# Minibinder substitutions against a DPANN four-helix bundle protein

The binder covers a mostly helical surface on its target, a four-helix bundle protein from the DPANN group. This surface combines a hydrophobic, aromatic patch with acidic side chains and a stretch of small and polar residues.

Target sequence, possibly one domain of the protein: MVQNFKNLRVYQDAYALARDIYKATESLKGNYRIKDQIGGSSTSICTNLAEMSSFENKNQQKQKISTCIGEANETEFWLDFYRDVGHLTEEKHKEFLNKLKPIRMSLFKLLGAIKKDRECSKMNE

Starting binder, 84 residues: MDRFLRRILRRIRRRARILLDFFPPLIDDKTERKFKKMVKKVIKKIKKEYKKGGGDDYRSIQELSYKALKAQLKFLRKVLKKKK

The predicted pose of the binder on its target:
Amino acid sequence: MVQNFKNLRVYQDAYALARDIYKATESLKGNYRIKDQIGGSSTSICTNLAEMSSFENKNQQKQKISTCIGEANETEFWLDFYRDVGHLTEEKHKEFLNKLKPIRMSLFKLLGAIKKDRECSKMNE
Amino acid sequence: MDRFLRRILRRIRRRARILLDFFPPLIDDKTERKFKKMVKKVIKKIKKEYKKGGGDDYRSIQELSYKALKAQLKFLRKVLKKKK
């Protein structure tokens, strides 16, 4: 049975966060290059999870999950930057960070769960 | 050759360039040299740690990369504070 990456809770949470960030930033005017950064990093969590689910090779899966962690960290940077330059309120910044933290924790757990386990097709049971 | 390491280093360099290009009136030559030196140090440390781990210690590399992000943000906040 093929697992659909859309059934991963971390994917659903990352997708919802990316959508919420887009809605909060879509009307911002000014520097296009800076505006585009947070949208790119937040949506890349989702696209890298989708790519991860297409690989059977565990090292490729680990690399994609690690890339997702990097994109989550990049999203945190741009959230802080947007707040610092007045593009995001303190309230929205706090809201988005509170959503991002569990996503990053889940990505680290997923990374750790992909081990050289000879008989496990799922987590050990 | 290693795409994972290259991607991380490219991201760190690109973000540094964006920050330097975004705030040129606020960054004097001394501050710019300090920032570039900090970025070089972080890149060197990531390369060293990657080599130590045999190329598959992804957690440690992302933790170092996160520290690089925090250092870059701290630099930016100093620049913004000096604007006044």
């Amino acid at each position: 049975m093929v697992q659909n990456f859309k059934n991963l809770r971390v994917y659903q949470d990352a997708y919802a966060l990316a959508r919420d960030i887009y809605k909060a930033t879509e009307s911002l005017k000014g520097n296009y290059r800076i505006k585009d950064q947070i949208g790119g990093s937040s949506t890349s969590i989702c696209t890298n999870l989708a790519e991860m689910s297409s690989f059977e090779n565990k090292n490729q899966q680990k690399q994609k999950i690690s890339t997702c962690i990097g994109e989550a960290n990049e999203t945190e940077f741009w959230l802080d930057f947007y707040r610092d330059v007045g593009h995001l309120t303190e309230e929205k910044h706090k809201e988005f960070l509170n959503k991002l933290k569990p996503i990053r924790m889940s990505l680290f757990k997923l990374l750790g769960a992909i081990k050289k386990d000879r008989e496990c097709s799922k987590m050990n049971e | 050759m290693d795409r994972f390491l290259r991607r991380i280093l490219r991201r760190i360099r690109r973000r540094a360039r964006i920050l330097l290009d975004f705030f040129p009136p606020l960054i004097d030559d001394k501050t710019e040299r300090k920032f570039k030196k900090m970025v070089k140090k972080v890149i060197k440390k990531i390369k060293k740690e990657y080599k130590k781990g045999g190329g598959d210690d992804y957690r440690s590399i992302q933790e170092l990369s996160y520290k690089a992000l925090k250092a870059q943000l701290k630099f930016l906040r100093k620049v913004l504070k000096k604007k006044k």

The binder meets the target through helix 1, helix 3 and the loop just before helix 3. Every structure and outcome here reflects a computed view of the interface, and none is a laboratory measurement. Each variant is built on and compared with the current lead, which is initially the starting binder. Substitutions always refer to the binder.

## R15Y and F22D

Together, R15Y and F22D in helix 1 are predicted to impair binding severely. In the current lead, R15 forms a salt bridge with target E74 and lies against target F77, while F22 rests on target N31, I34 and F81. The variant cannot be placed reliably on the target, so its contacts are unknown. Losing a charge pair and putting a carboxylate beside hydrophobic residues could both be costly, but their effects cannot be separated. Neither substitution is kept.

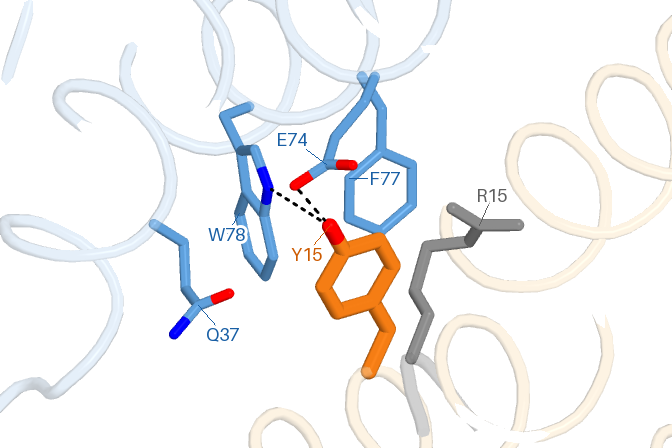
R15Y near target Q37, E74, F77 and W78, with the old side chain in gray, the new one in orange and target residues in blue. These views use one predicted model apiece and draw its polar contacts as dashes; a bond that most other predictions lack is treated as absent in the text.

## R17E

R17E, in helix 1, is predicted to be harmless. Neither side chain makes a lasting contact with the target, which may explain why a charge reversal matters so little. Nearby contacts shuffle: binder I18 and F22 gain target W78 and V85 respectively, while F22 loses target N31 and binder F23 loses target F81. The current lead stays.

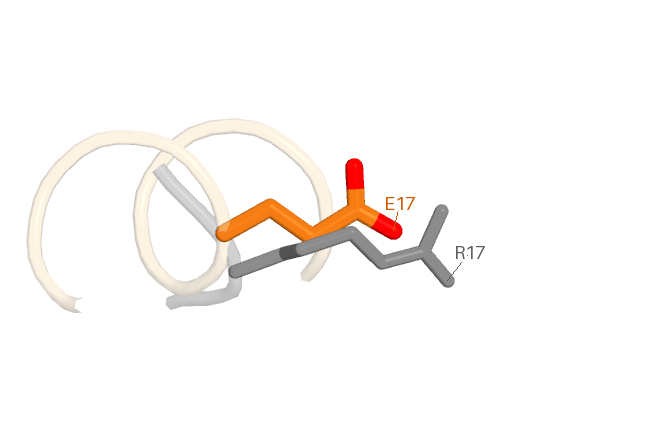
R17E, with no target residue close enough to be drawn.

## Q62Y

Predicted affinity is much lower with Q62Y, in helix 3. The glutamine hydrogen-bonds to both the side chain and the backbone of target S66 and sits against target I69. Tyrosine keeps the backbone bond and the packing, and reaches target G70, but loses the other bond to S66. Binder Y58 also loses its packing against target Q63. A large ring seems a poor replacement for an amide that can both donate and accept hydrogen bonds, and Q62 is retained.

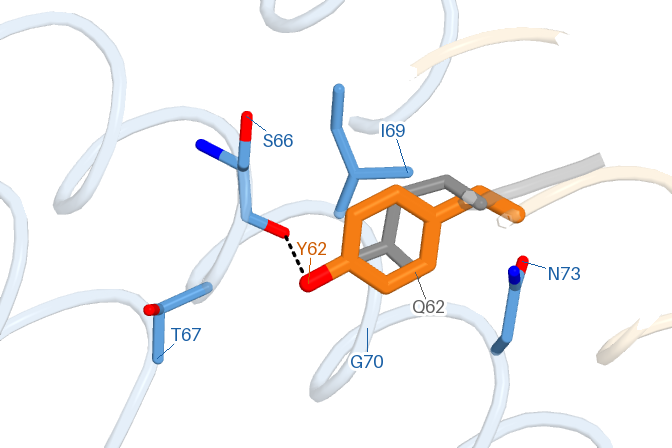
Q62Y beside target S66, T67, I69, G70 and N73.

## F4Y, R17E and F22Y

The helix 1 combination of F4Y, R17E and F22Y is predicted to improve binding. Y4 preserves the phenylalanine's packing against target Q63 and S66 and adds a hydrogen bond to S66. Y22 has the same partners as F22, and E17 now grazes target R33. Elsewhere, binder Y58 gains a hydrogen bond to target N59, and binder Q62 gains one to the backbone of target G70.

R17E made little difference alone, which points toward the tyrosines or a joint effect, but neither tyrosine is tested separately. This variant becomes the current lead.

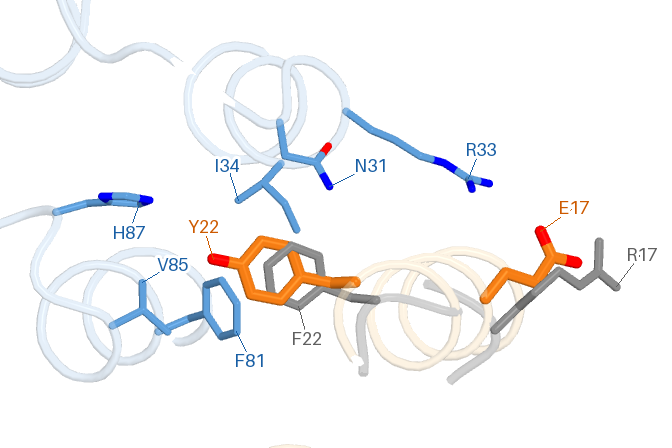
F22Y and R17E, shown with target N31, R33, I34, F81, V85 and H87.

## L80I

L80I leaves predicted affinity essentially unchanged. Near the end of helix 3, the leucine only brushes target D84 and V85, and isoleucine brushes V85 alone. Exchanging similar hydrophobic side chains at the rim probably alters little buried surface. The substitution is not carried forward.

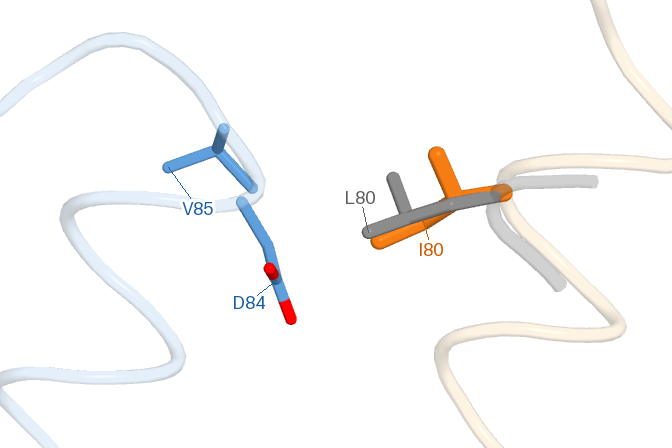
L80I next to target D84 and V85.

## Y22I, Y66W and L80Q

With Y22I, Y66W and L80Q, the variant comes out far behind in the prediction. I22 still meets target N31, I34 and F81, though with a smaller side chain. In helix 3, W66 stays against target N73 and E76 but lacks the tyrosine's hydrogen bond to E76, and binder K70 loses its salt bridge to that same glutamate. Q80 gives up the leucine's faint contacts.

Weaker polar pairing with target E76 is a plausible cause, although any of the substitutions could contribute. All are discarded.

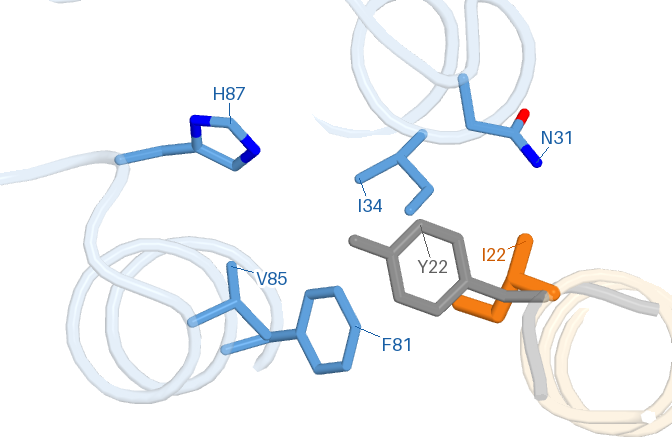
Y22I among target N31, I34, F81, V85 and H87.

## Q62A

Q62A is predicted to be harmful. Alanine still touches target I69 but cannot make the glutamine's hydrogen bonds to target S66 and the backbone of G70. Binder R11 also loses its packing against target E74. Since a smaller and a larger replacement both fare worse, the amide's hydrogen bonding likely matters more than size alone. The current lead keeps Q62.

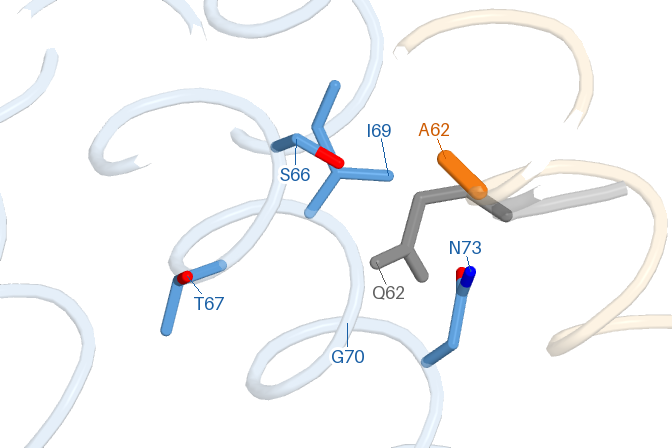
Q62A facing target S66, T67, I69, G70 and N73.

## R14A

The prediction is about the same with R14A. This helix 1 arginine lies near target R33, another positive charge, while alanine has no persistent partner. Removing the possible repulsion brings no evident benefit, perhaps because flexible side chains can avoid one another. R14 remains.

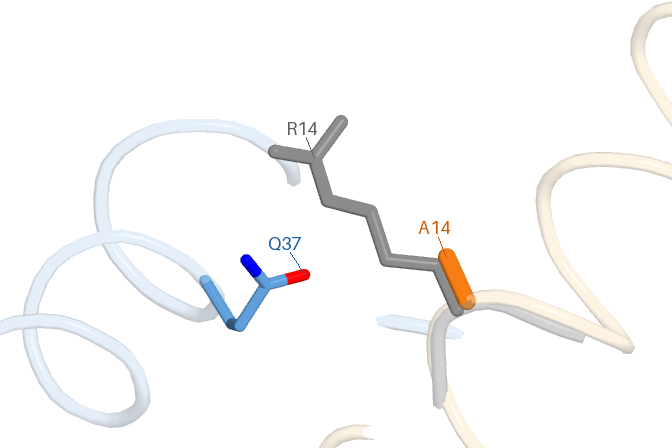
R14A near target Q37.

## R11H, I18H and R77H

Predicted binding falls sharply with R11H, I18H and R77H. In helix 1, H11 only skims target E71 and E74, where arginine formed salt bridges. H18 keeps the isoleucine's contacts with target R33 and Q37 but loses W78. In helix 3, H77 replaces a salt bridge to target D84 with a hydrogen bond, and the like-charge approach to target R83 disappears. Binder Y22 picks up target V85.

Histidine is shorter than arginine and mostly neutral at physiological pH, so lost charge pairing is a reasonable explanation, though no single position can be blamed. The variant is dropped.

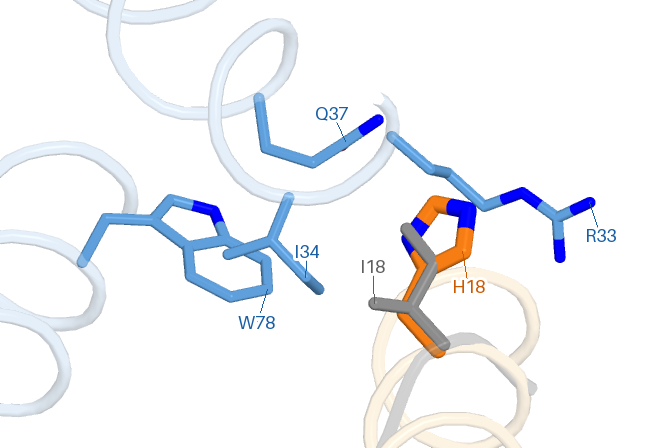
I18H with target R33, I34, Q37 and W78.

## R7W

R7W, in helix 1, is predicted to be harmless. Arginine touches target T67 and pairs with E71, but also approaches the positively charged target K64. Tryptophan trades these charge interactions for packing across target T67, G70 and E71. Binder Y4 loses its packing against target Q63 and its hydrogen bond to S66, and binder Y58 loses its bond to target N59. Gains and losses may roughly cancel, and the current lead is unchanged.

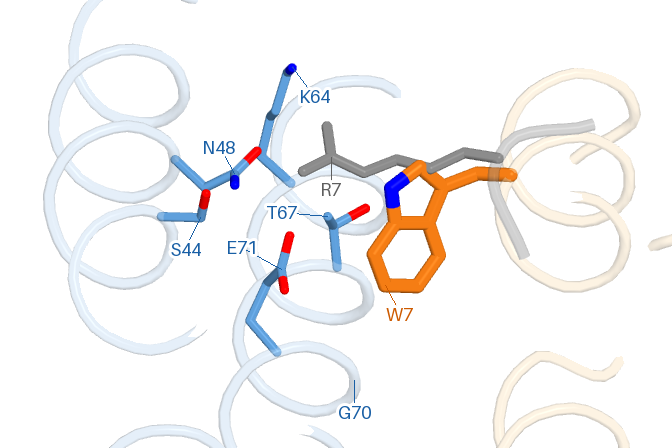
R7W surrounded by target S44, N48, K64, T67, G70 and E71.

## R11K and K44E

Combining R11K and K44E makes little difference to predicted affinity. K11 preserves the salt bridges to target E71 and E74, although the packing against E74 goes, as does binder Y22's contact with target N31. Binder position 44, in helix 2, has no regular partner before or after. This suggests that position 11 needs a long, positive side chain more than arginine specifically. Neither substitution is adopted.

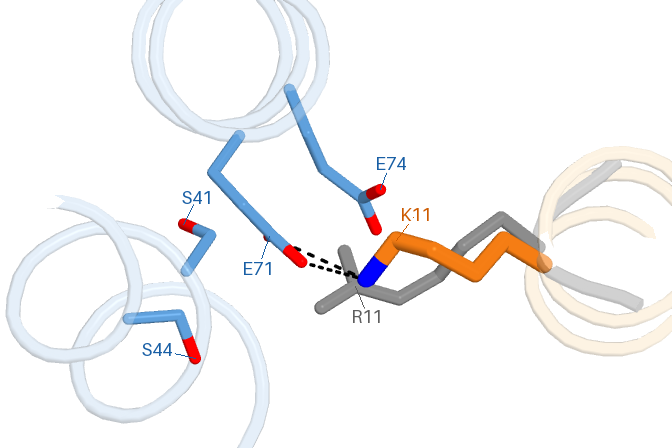
R11K alongside target S41, S44, E71 and E74.

## R7H and I18V

The pair R7H and I18V comes out ahead in the prediction. H7 touches target T67 and E71 only lightly, giving up both the salt bridge to E71 and the proximity to target K64. V18 keeps target R33 and Q37 and exchanges W78 for I34. Binder Y58 gains a backbone hydrogen bond with target S66, and binder L73 reaches target F81. Meanwhile, binder R11 loses its packing against target E74, and binder Q62 its bond to target G70.

Smaller side chains may let the helices settle more comfortably, but neither substitution is isolated. Both enter the current lead.

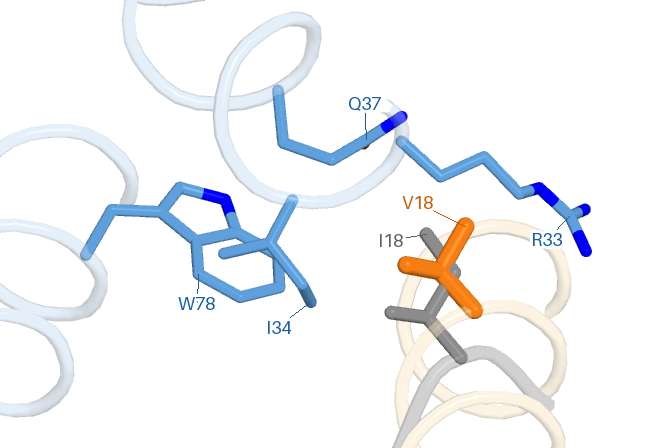
I18V against target R33, I34, Q37 and W78.

## R14W

Predicted affinity is lower with R14W. Tryptophan removes the like-charge pairing with target R33 but makes only glancing contact with R33 and target Q37. Binder R11 loses its salt bridge to target E71, and binder Y58 its backbone bond with target S66. In return, binder Q62 regains its bond to target G70, and binder L76 meets target F81. Alanine was tolerated here in an earlier lead, so added bulk is a likelier problem than lost charge. R14 stays.

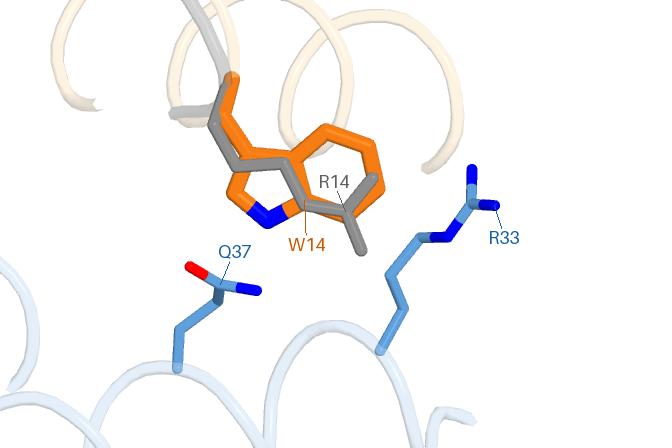
R14W beside target R33 and Q37.

## R3K

R3K is predicted to be helpful. At the start of helix 1, neither arginine nor lysine contacts the target consistently. Further along, binder H7 gains a hydrogen bond to target E71, and binder R15 gains packing against target E74. Any effect appears indirect, and the contacts do not explain how it arises. The variant becomes the current lead.

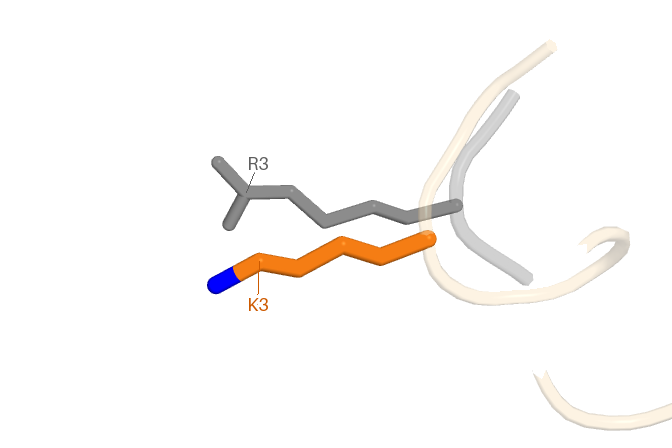
R3K, with no target residue near enough to be shown.

## L19V

L19V is predicted to impair binding greatly. This helix 1 leucine spans target F77, W78 and F81, whereas the shorter valine no longer reaches F81. Binder L73 also loses target F81, binder R15 its packing against target E74, and binder Y58 its backbone bond with target S66. Binder R11, V18 and L76 gain packing against target E74, W78 and F77 respectively, evidently without compensating.

Leucine's reach probably fills the aromatic patch better, and valine is also less favorable in a helix. L19 is retained.

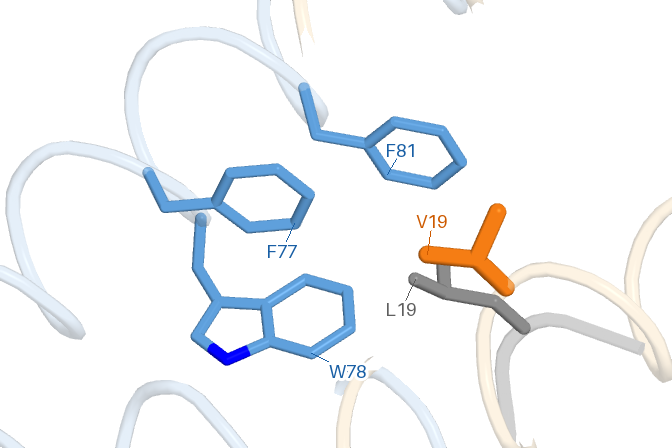
L19V at target F77, W78 and F81.

## Y4R, Q62L and L69Y

Y4R, Q62L and L69Y together fall far behind in the prediction. R4 keeps target Q63 but loses the tyrosine's packing and hydrogen bond at S66. L62 lies against target S66 and I69 without the glutamine's hydrogen bonds. In helix 3, Y69 retains target N73 and F77 and extends to E74. Binder R11 and V18 gain some packing, but binder H7 and Y58 lose hydrogen bonds to target E71 and N59, and binder R15 loses packing against target E74.

Losing hydrogen bonds around target S66 fits the other results at position 62, although the individual effects remain unresolved. The variant is set aside.

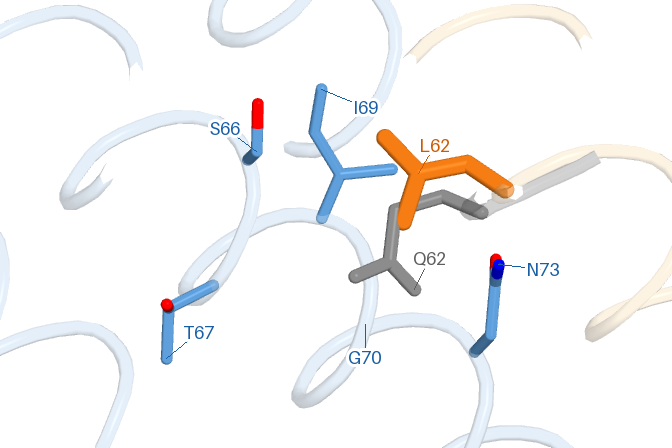
Q62L with target S66, T67, I69, G70 and N73.

## The resulting design

The best design overall is the R3K variant, which also carries F4Y, R7H, R17E, I18V and F22Y. It comes out far ahead of the starting binder in the prediction, and its interface is modelled with confidence.

Final sequence: MDKYLRHILRRIRRRAEVLLDYFPPLIDDKTERKFKKMVKKVIKKIKKEYKKGGGDDYRSIQELSYKALKAQLKFLRKVLKKKK

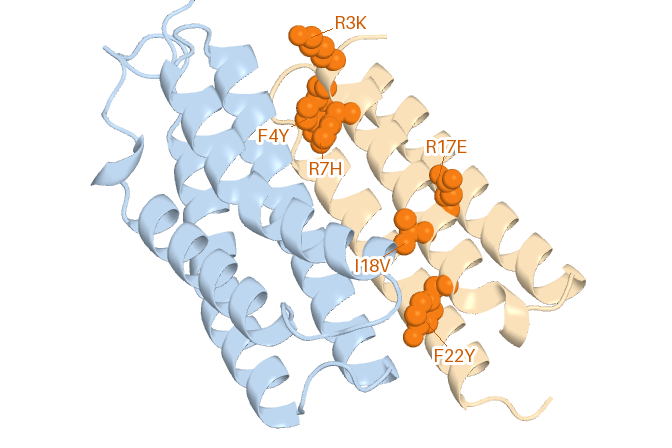
The whole final complex, with the target in pale blue, the binder in pale orange and side chains that differ from the start as orange spheres.

## What the target wants from a binder

The predictions favor thorough hydrophobic coverage of target F77, W78 and F81. Leucine at binder position 19 is the best-supported requirement here, with binder Y22, F23, L69, L73 and L76 completing the patch. Around target S66, they favor glutamine at binder position 62, accompanied by the hydrogen-bonding tyrosines Y4 and Y58.

The target's acidic residues appear to suit long, positive side chains and hydrogen-bond donors. In the final model, binder R11 and R15 pair with target E74, binder Y66 and K70 engage target E76, and binder K70 and R77 pair with target D80 and D84 respectively. Binder H7 bonds to target E71, while binder E17 and D21 offer opposite charges to target R33. Support for most of these comes from contacts and combined substitutions.

The predictions argue against shortening L19, replacing Q62 or putting a bulky ring at position 14. Combinations that remove salt bridges or place an acid at position 22 also fare badly. Binder positions 7, 17 and 80 appear to leave more room for variation.